# Mutations in a minibinder against D-aminoacyl-tRNA deacylase

The surface covered by the binder lay on the D-aminoacyl-tRNA deacylase of Clostridium beijerinckii and spanned strands, helices and loops, with both hydrophobic and charged side chains. All structures and binding outcomes below were computed, with no affinity measurements behind them.

Target sequence: MRAVVQRVSSSSVCVDGDIIGEIGVGFNVLIGISKDDTFEDLKYIKDKIINLRVFHDENDKMNLSLLDIKGEILVISQFTLYGDCRKGRRPNFMEAQGGEEAKKLYEEFLDLLKTSNLKVECGEFGADMKVKINNDGPVTILLDSKRNF

Starting binder sequence: GGPDDEYRVSIELRAKGVTKTFDYIVKKKELTQATFAALLVNAGPELKPEVGDDDDDDDALIVDANITVEKLN

Each variant was compared with the parent, the best design up to that point. The first parent was the 73-residue starting binder, which could not be placed reliably on the target. All mutations were in the binder.

## Glutamine, isoleucine, tryptophan and histidine in place of Ala34, Ala38, Asp59 and Val63

When these mutations were introduced together, the predicted verdict for binding was impairment. They affected the helix (34 and 38), a loop (59) and the third strand (63). The placement remained uncertain, and no single mutation could be blamed.

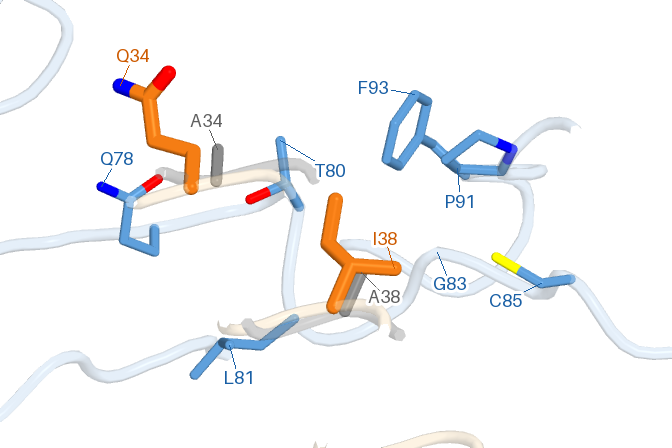
Ile38 and Gln34 are shown near target Gln78, Thr80 and Leu81, with old side chains gray, new ones orange and target residues blue. The close-ups each come from a single predicted structure, whose polar contacts are dashed; the description keeps to bonds found in a majority of the models.

## Aspartate in place of Leu61

With aspartate at 61, the predicted binding outlook was negative. A charge replaced a hydrophobic side chain in the third strand, but without a dependable model of the complex, no contact explained the result.

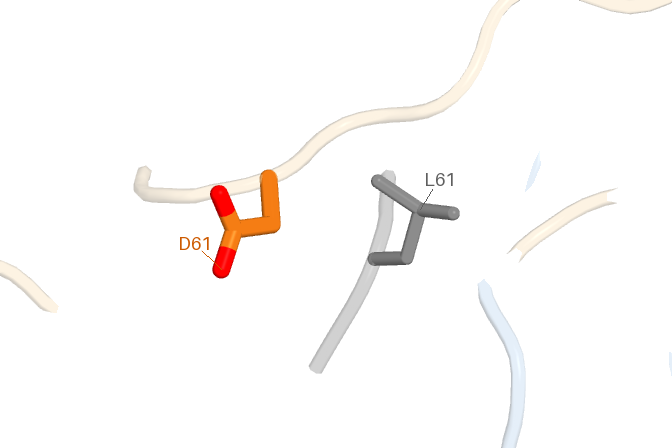
Aspartate in place of Leu61 is shown with the old binder laid onto the new pose and no target residue close enough to draw.

## Tyrosine in place of Ala34

Tyrosine at 34 counted as a loss for predicted binding. It added a bulky ring to the helix, although the binding geometry was too uncertain to establish a clash.

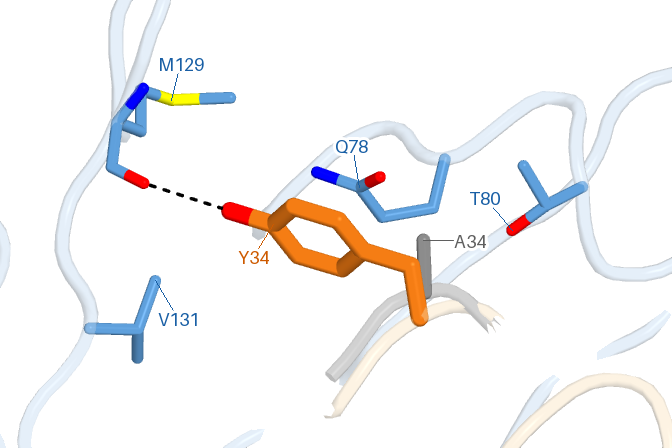
Tyrosine in place of Ala34 is shown with target Gln78, Thr80, Met129 and Val131.

## Histidine in place of Leu61

With histidine at 61, predicted affinity fell. Like aspartate, it made this strand position more polar, and again no reliable contacts were available to interpret.

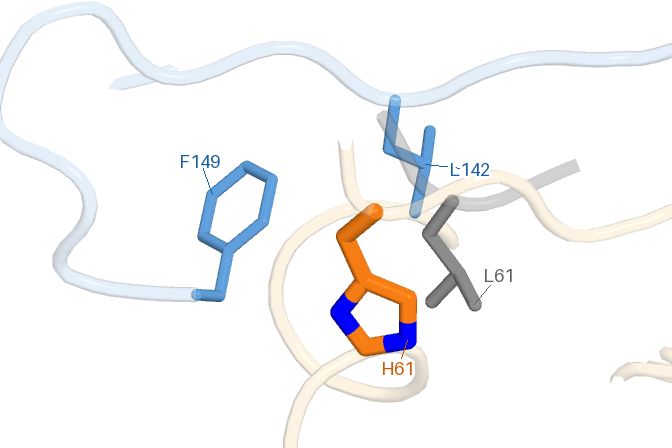
Histidine in place of Leu61 is shown with target Leu142 and Phe149.

## Isoleucine in place of Pro45

When isoleucine was introduced at 45, the computed verdict was a large improvement. The binder now had a credible placement, with this helix residue against the target's C-terminal Phe149. Isoleucine offered the ring a hydrophobic partner and restored a backbone NH to the helix, and either may have helped. This variant became the parent.

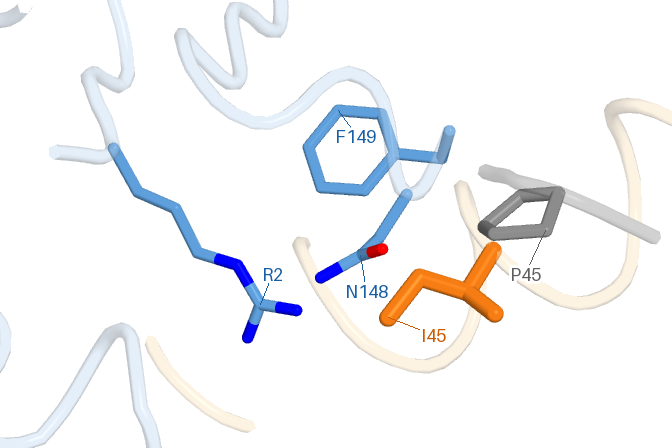
Isoleucine in place of Pro45 is shown with target Arg2, Asn148 and Phe149.

## Valine in place of Ala34

For valine at 34, the modelled binding outlook was unfavorable. Valine touched target Leu30 and Gln78 but lost alanine's backbone hydrogen bond to target Thr80. Binder Gln33 also lost its hydrogen bond to target Val131, and binder Leu39 and Leu40 lost packing, despite gains elsewhere. The larger side chain may have shifted the helix, consistent with the earlier tyrosine result.

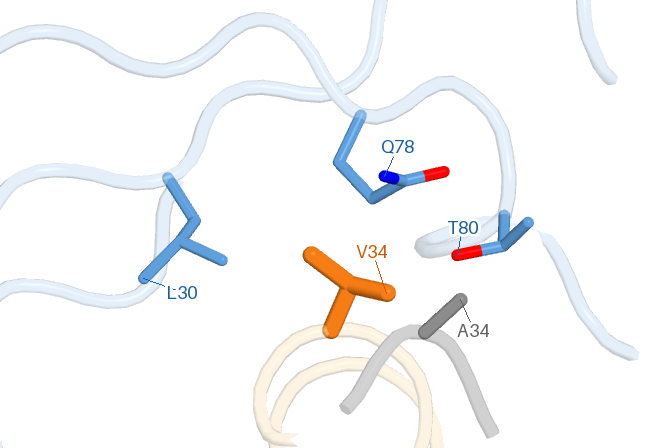
Valine in place of Ala34 is shown with target Leu30, Gln78 and Thr80.

## Arginine in place of Asp59

Arginine at 59 counted as a gain for predicted binding. In this loop, aspartate had formed a hydrogen bond with target Tyr44 and a salt bridge with target Arg147. Arginine gave up both and sat near the like charge of Arg147, but it still lay against those residues, reached target Ser145 and made a backbone-to-backbone hydrogen bond with target Asp144. Binder Asp57 took over the bond to Tyr44. This rearrangement apparently outweighed the lost charge pair, and the variant became the parent.

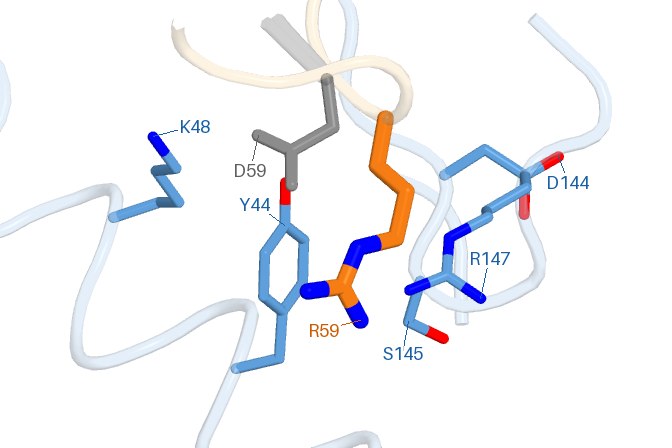
Arginine in place of Asp59 is shown with target Tyr44, Asp144, Ser145 and Arg147.

## Leucine, arginine, aspartate and proline in place of Ile45, Lys48, Gly52 and Asp58

With these mutations combined, predicted affinity rose. Binder Leu45 and Arg48 stayed against target Phe149, and position 52 still had no lasting contact. In the loop, Pro58 traded aspartate's salt bridge with target Arg147 for contact with target Asn148 and a backbone hydrogen bond with Phe149. Binder Leu61 also reached Phe149, and binder Arg59 no longer lay close to the charge of Arg147. The individual contributions could not be separated, and all four mutations were carried forward.

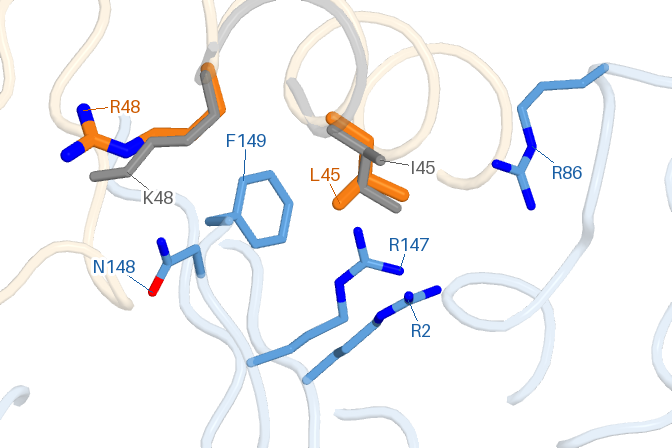
Leucine in place of Ile45 and arginine in place of Lys48 are shown with target Arg147, Asn148 and Phe149.

## Isoleucine in place of Val26

When isoleucine was introduced at 26, the predicted verdict was essentially no change. Neither side chain at this second-strand position engaged the target consistently, and the parent was retained.

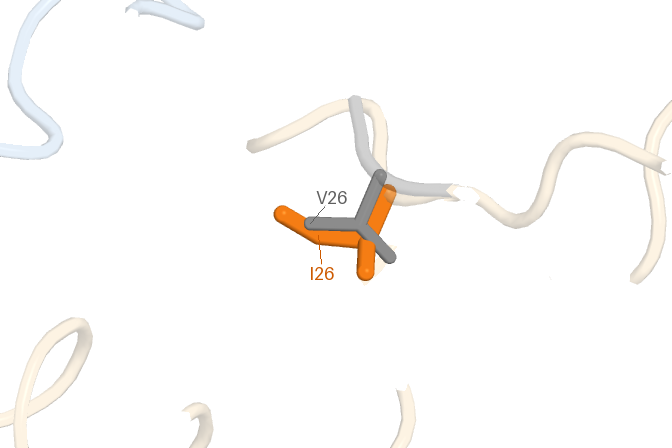
Isoleucine in place of Val26 is shown with no target residue close enough to draw.

## Asparagine, serine, tryptophan and leucine in place of Asp23, Ala37, Arg59 and Ile62

For this combination, the predicted binding outlook was strongly negative. Position 23 stayed off the interface, position 37 still only grazed the target, and Leu62 kept the contact with target Ile141. Trp59 retained the backbone bond with target Asp144 but lost arginine's contacts with target Ser145, including a hydrogen bond to its backbone. Binder Gln33 also let go of target Val131. These losses were plausible causes, but no mutation was isolated.

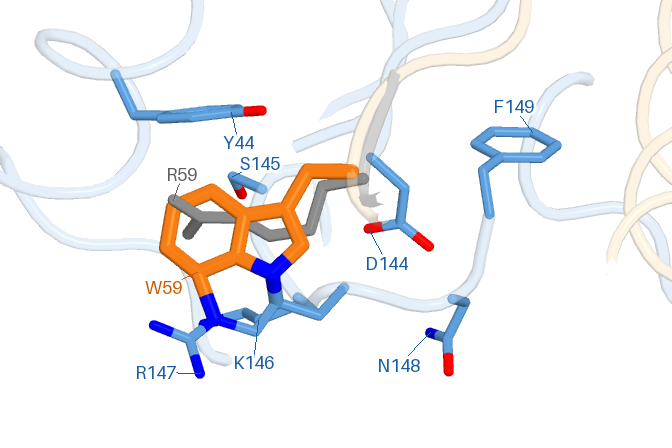
Tryptophan in place of Arg59 is shown with target Tyr44, Asp144, Ser145 and Arg147.

## Asparagine in place of Gly2

Asparagine at 2 counted as a setback for predicted binding. Neither residue in this N-terminal loop held the target. Binder Leu61 lost contact with target Phe149 while binder Asn42 and Glu46 gained target Arg86, but the link to the mutation was unclear.

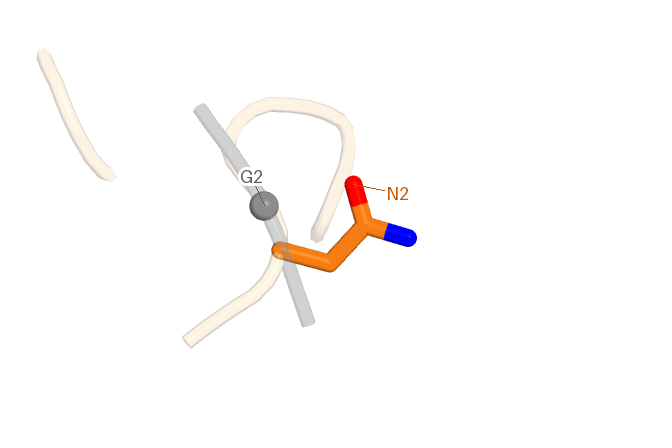
Asparagine in place of Gly2 is shown with no target residue close enough to draw.

## Serine in place of Asp23

With serine at 23, computed affinity declined. This second-strand position made no stable target contact before or after, so the interface offered no explanation.

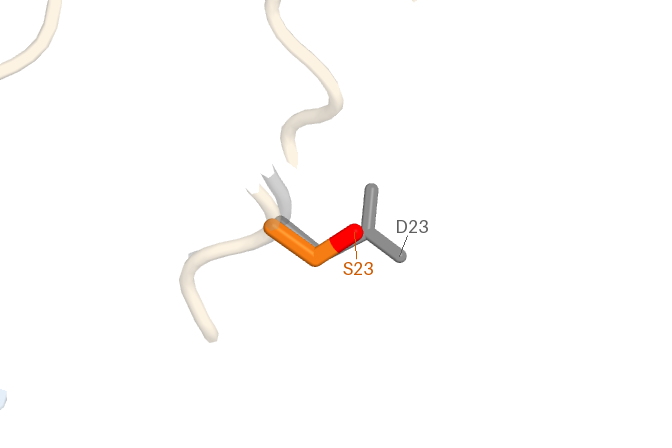
Serine in place of Asp23 is shown with no target residue close enough to draw.

## Glutamate in place of Pro49

When glutamate was introduced at 49, the predicted verdict was weaker binding. Neither residue at this helix position engaged the target, yet binder Arg59 lost its packing against target Arg147, as did binder Leu61 against target Leu142. Proline may have helped position the loop that follows.

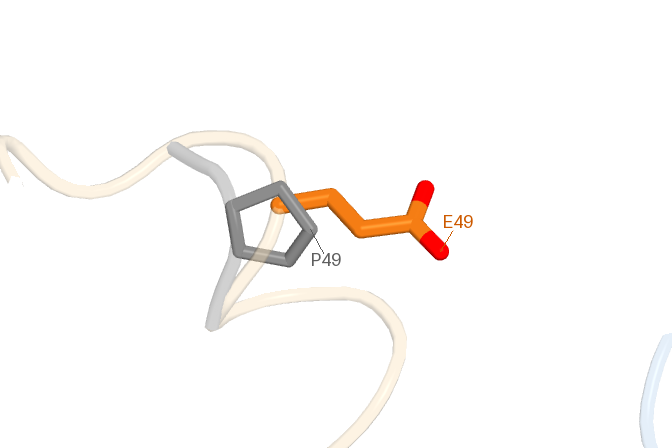
Glutamate in place of Pro49 is shown with no target residue close enough to draw.

## Glutamine in place of Pro58

For glutamine at 58, the computed binding outlook was far poorer. Proline had touched target Asn148 and shared a backbone hydrogen bond with target Phe149. Glutamine instead met target Lys48, Leu52 and Arg53, forming new hydrogen bonds that evidently did not compensate. Proline's rigidity probably held the loop against the target's tail.

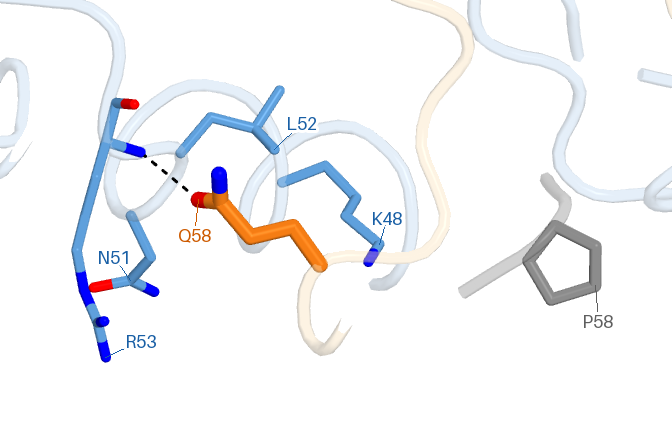
Glutamine in place of Pro58 is shown with target Lys48, Leu52 and Arg53, the old binder laid onto the new pose.

## Leucine in place of Asp57

Leucine at 57 counted as a major loss for predicted binding. This loop aspartate had formed a hydrogen bond with target Tyr44 and a salt bridge with target Lys48. Leucine could supply neither and made no lasting contact. Binder Pro58 also detached from the target's tail, suggesting that the carboxylate anchored the loop.

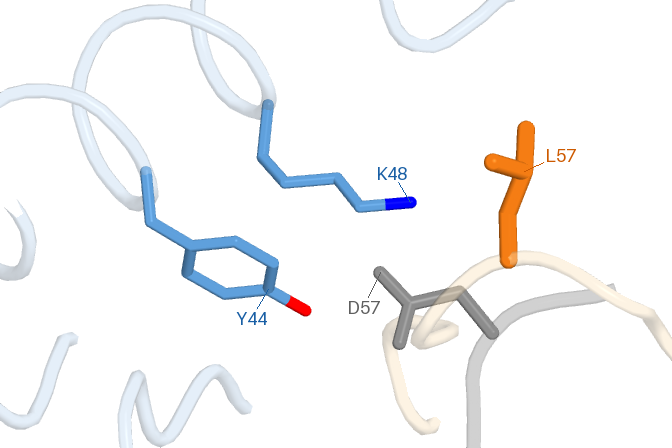
Leucine in place of Asp57 is shown with target Tyr44 and Lys48.

## Aspartate in place of Arg59

With aspartate restored at 59, predicted affinity fell sharply. Its bond to target Tyr44 and salt bridge with target Arg147 returned, but the backbone bonds with target Asp144 and Ser145 disappeared. Binder Asp57 lost Tyr44, and binder Pro58 lost target Asn148. The two aspartates may have competed for the same tyrosine.

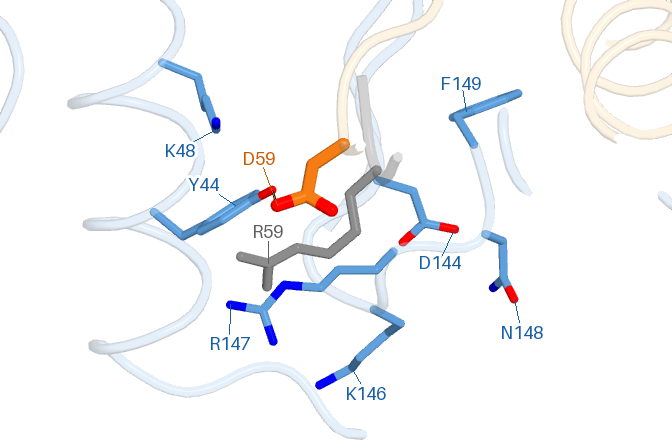
Aspartate in place of Arg59 is shown with target Tyr44, Asp144 and Arg147.

## Phenylalanine in place of Arg59

When phenylalanine was introduced at 59, the modelled verdict was severe impairment. The ring rested against target Tyr44, Lys48 and Arg147, but the bonds with target Asp144 and Ser145 were gone, and binder Pro58 left the tail. Bulk alone appeared insufficient: of the residues modelled in contact here, only arginine, long and able to donate hydrogen bonds, engaged Ser145.

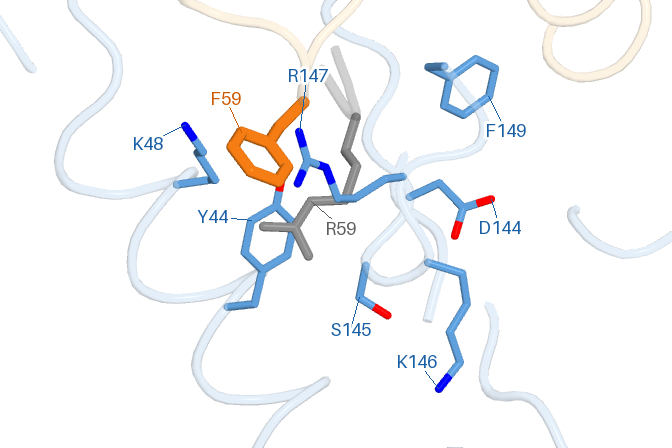
Phenylalanine in place of Arg59 is shown with target Tyr44, Lys48 and Arg147.

## Proline in place of Glu46

For proline at 46, the predicted binding outlook was markedly worse. Neither residue held the target steadily, but binder Arg59 lost its hydrogen bond to target Ser145, and binder Leu61 lost target Phe149. Proline may have distorted the helix next to binder Leu45.

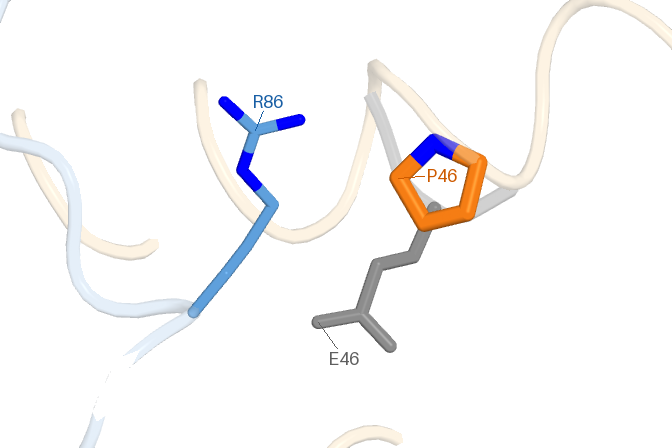
Proline in place of Glu46 is shown with target Arg86.

## The final design and what the target favored

The best design combined Leu45, Arg48, Asp52, Pro58 and Arg59. It had a confidently modelled interface and far better predicted binding than the start.

Final binder sequence: GGPDDEYRVSIELRAKGVTKTFDYIVKKKELTQATFAALLVNAGLELRPEVDDDDDDPRALIVDANITVEKLN

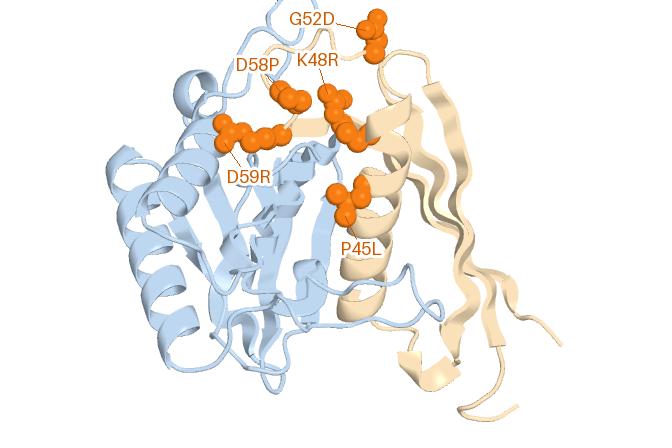
The final complex is shown with the target pale blue, the binder pale orange and side chains that differ from the start as orange spheres.

The predictions favored surrounding target Phe149 with nonpolar groups, supplied by binder Val41, Leu45 and Leu61 and the long side chain of binder Arg48. In the binder's loop, they favored a carboxylate at 57 for target Tyr44 and Lys48, a rigid proline at 58, and arginine at 59 along target Asp144 to Arg147.

Unchanged residues completed the modelled interface. Binder Leu61 and Val63 paired through their backbones with target Leu142 and Thr140, while binder Ile62 covered target Ile141. In the binder's helix, Gln33, a small Ala34 and Asn42 formed hydrogen bonds with target Val131, Thr80, and Gly83 and Cys85, respectively. Binder Glu30 paired with the charge of target Arg90.

The predictions disfavored larger residues at 34, polar residues at 61 (tested only before a reliable placement emerged), proline at 45 or 46, leucine at 57, glutamine at 58, and acidic or aromatic residues at 59. Even a salt bridge was a poor trade when it came at the expense of backbone bonds to the target's tail, and positions away from the interface, such as 2, 23 and 49, could not be assumed free to change.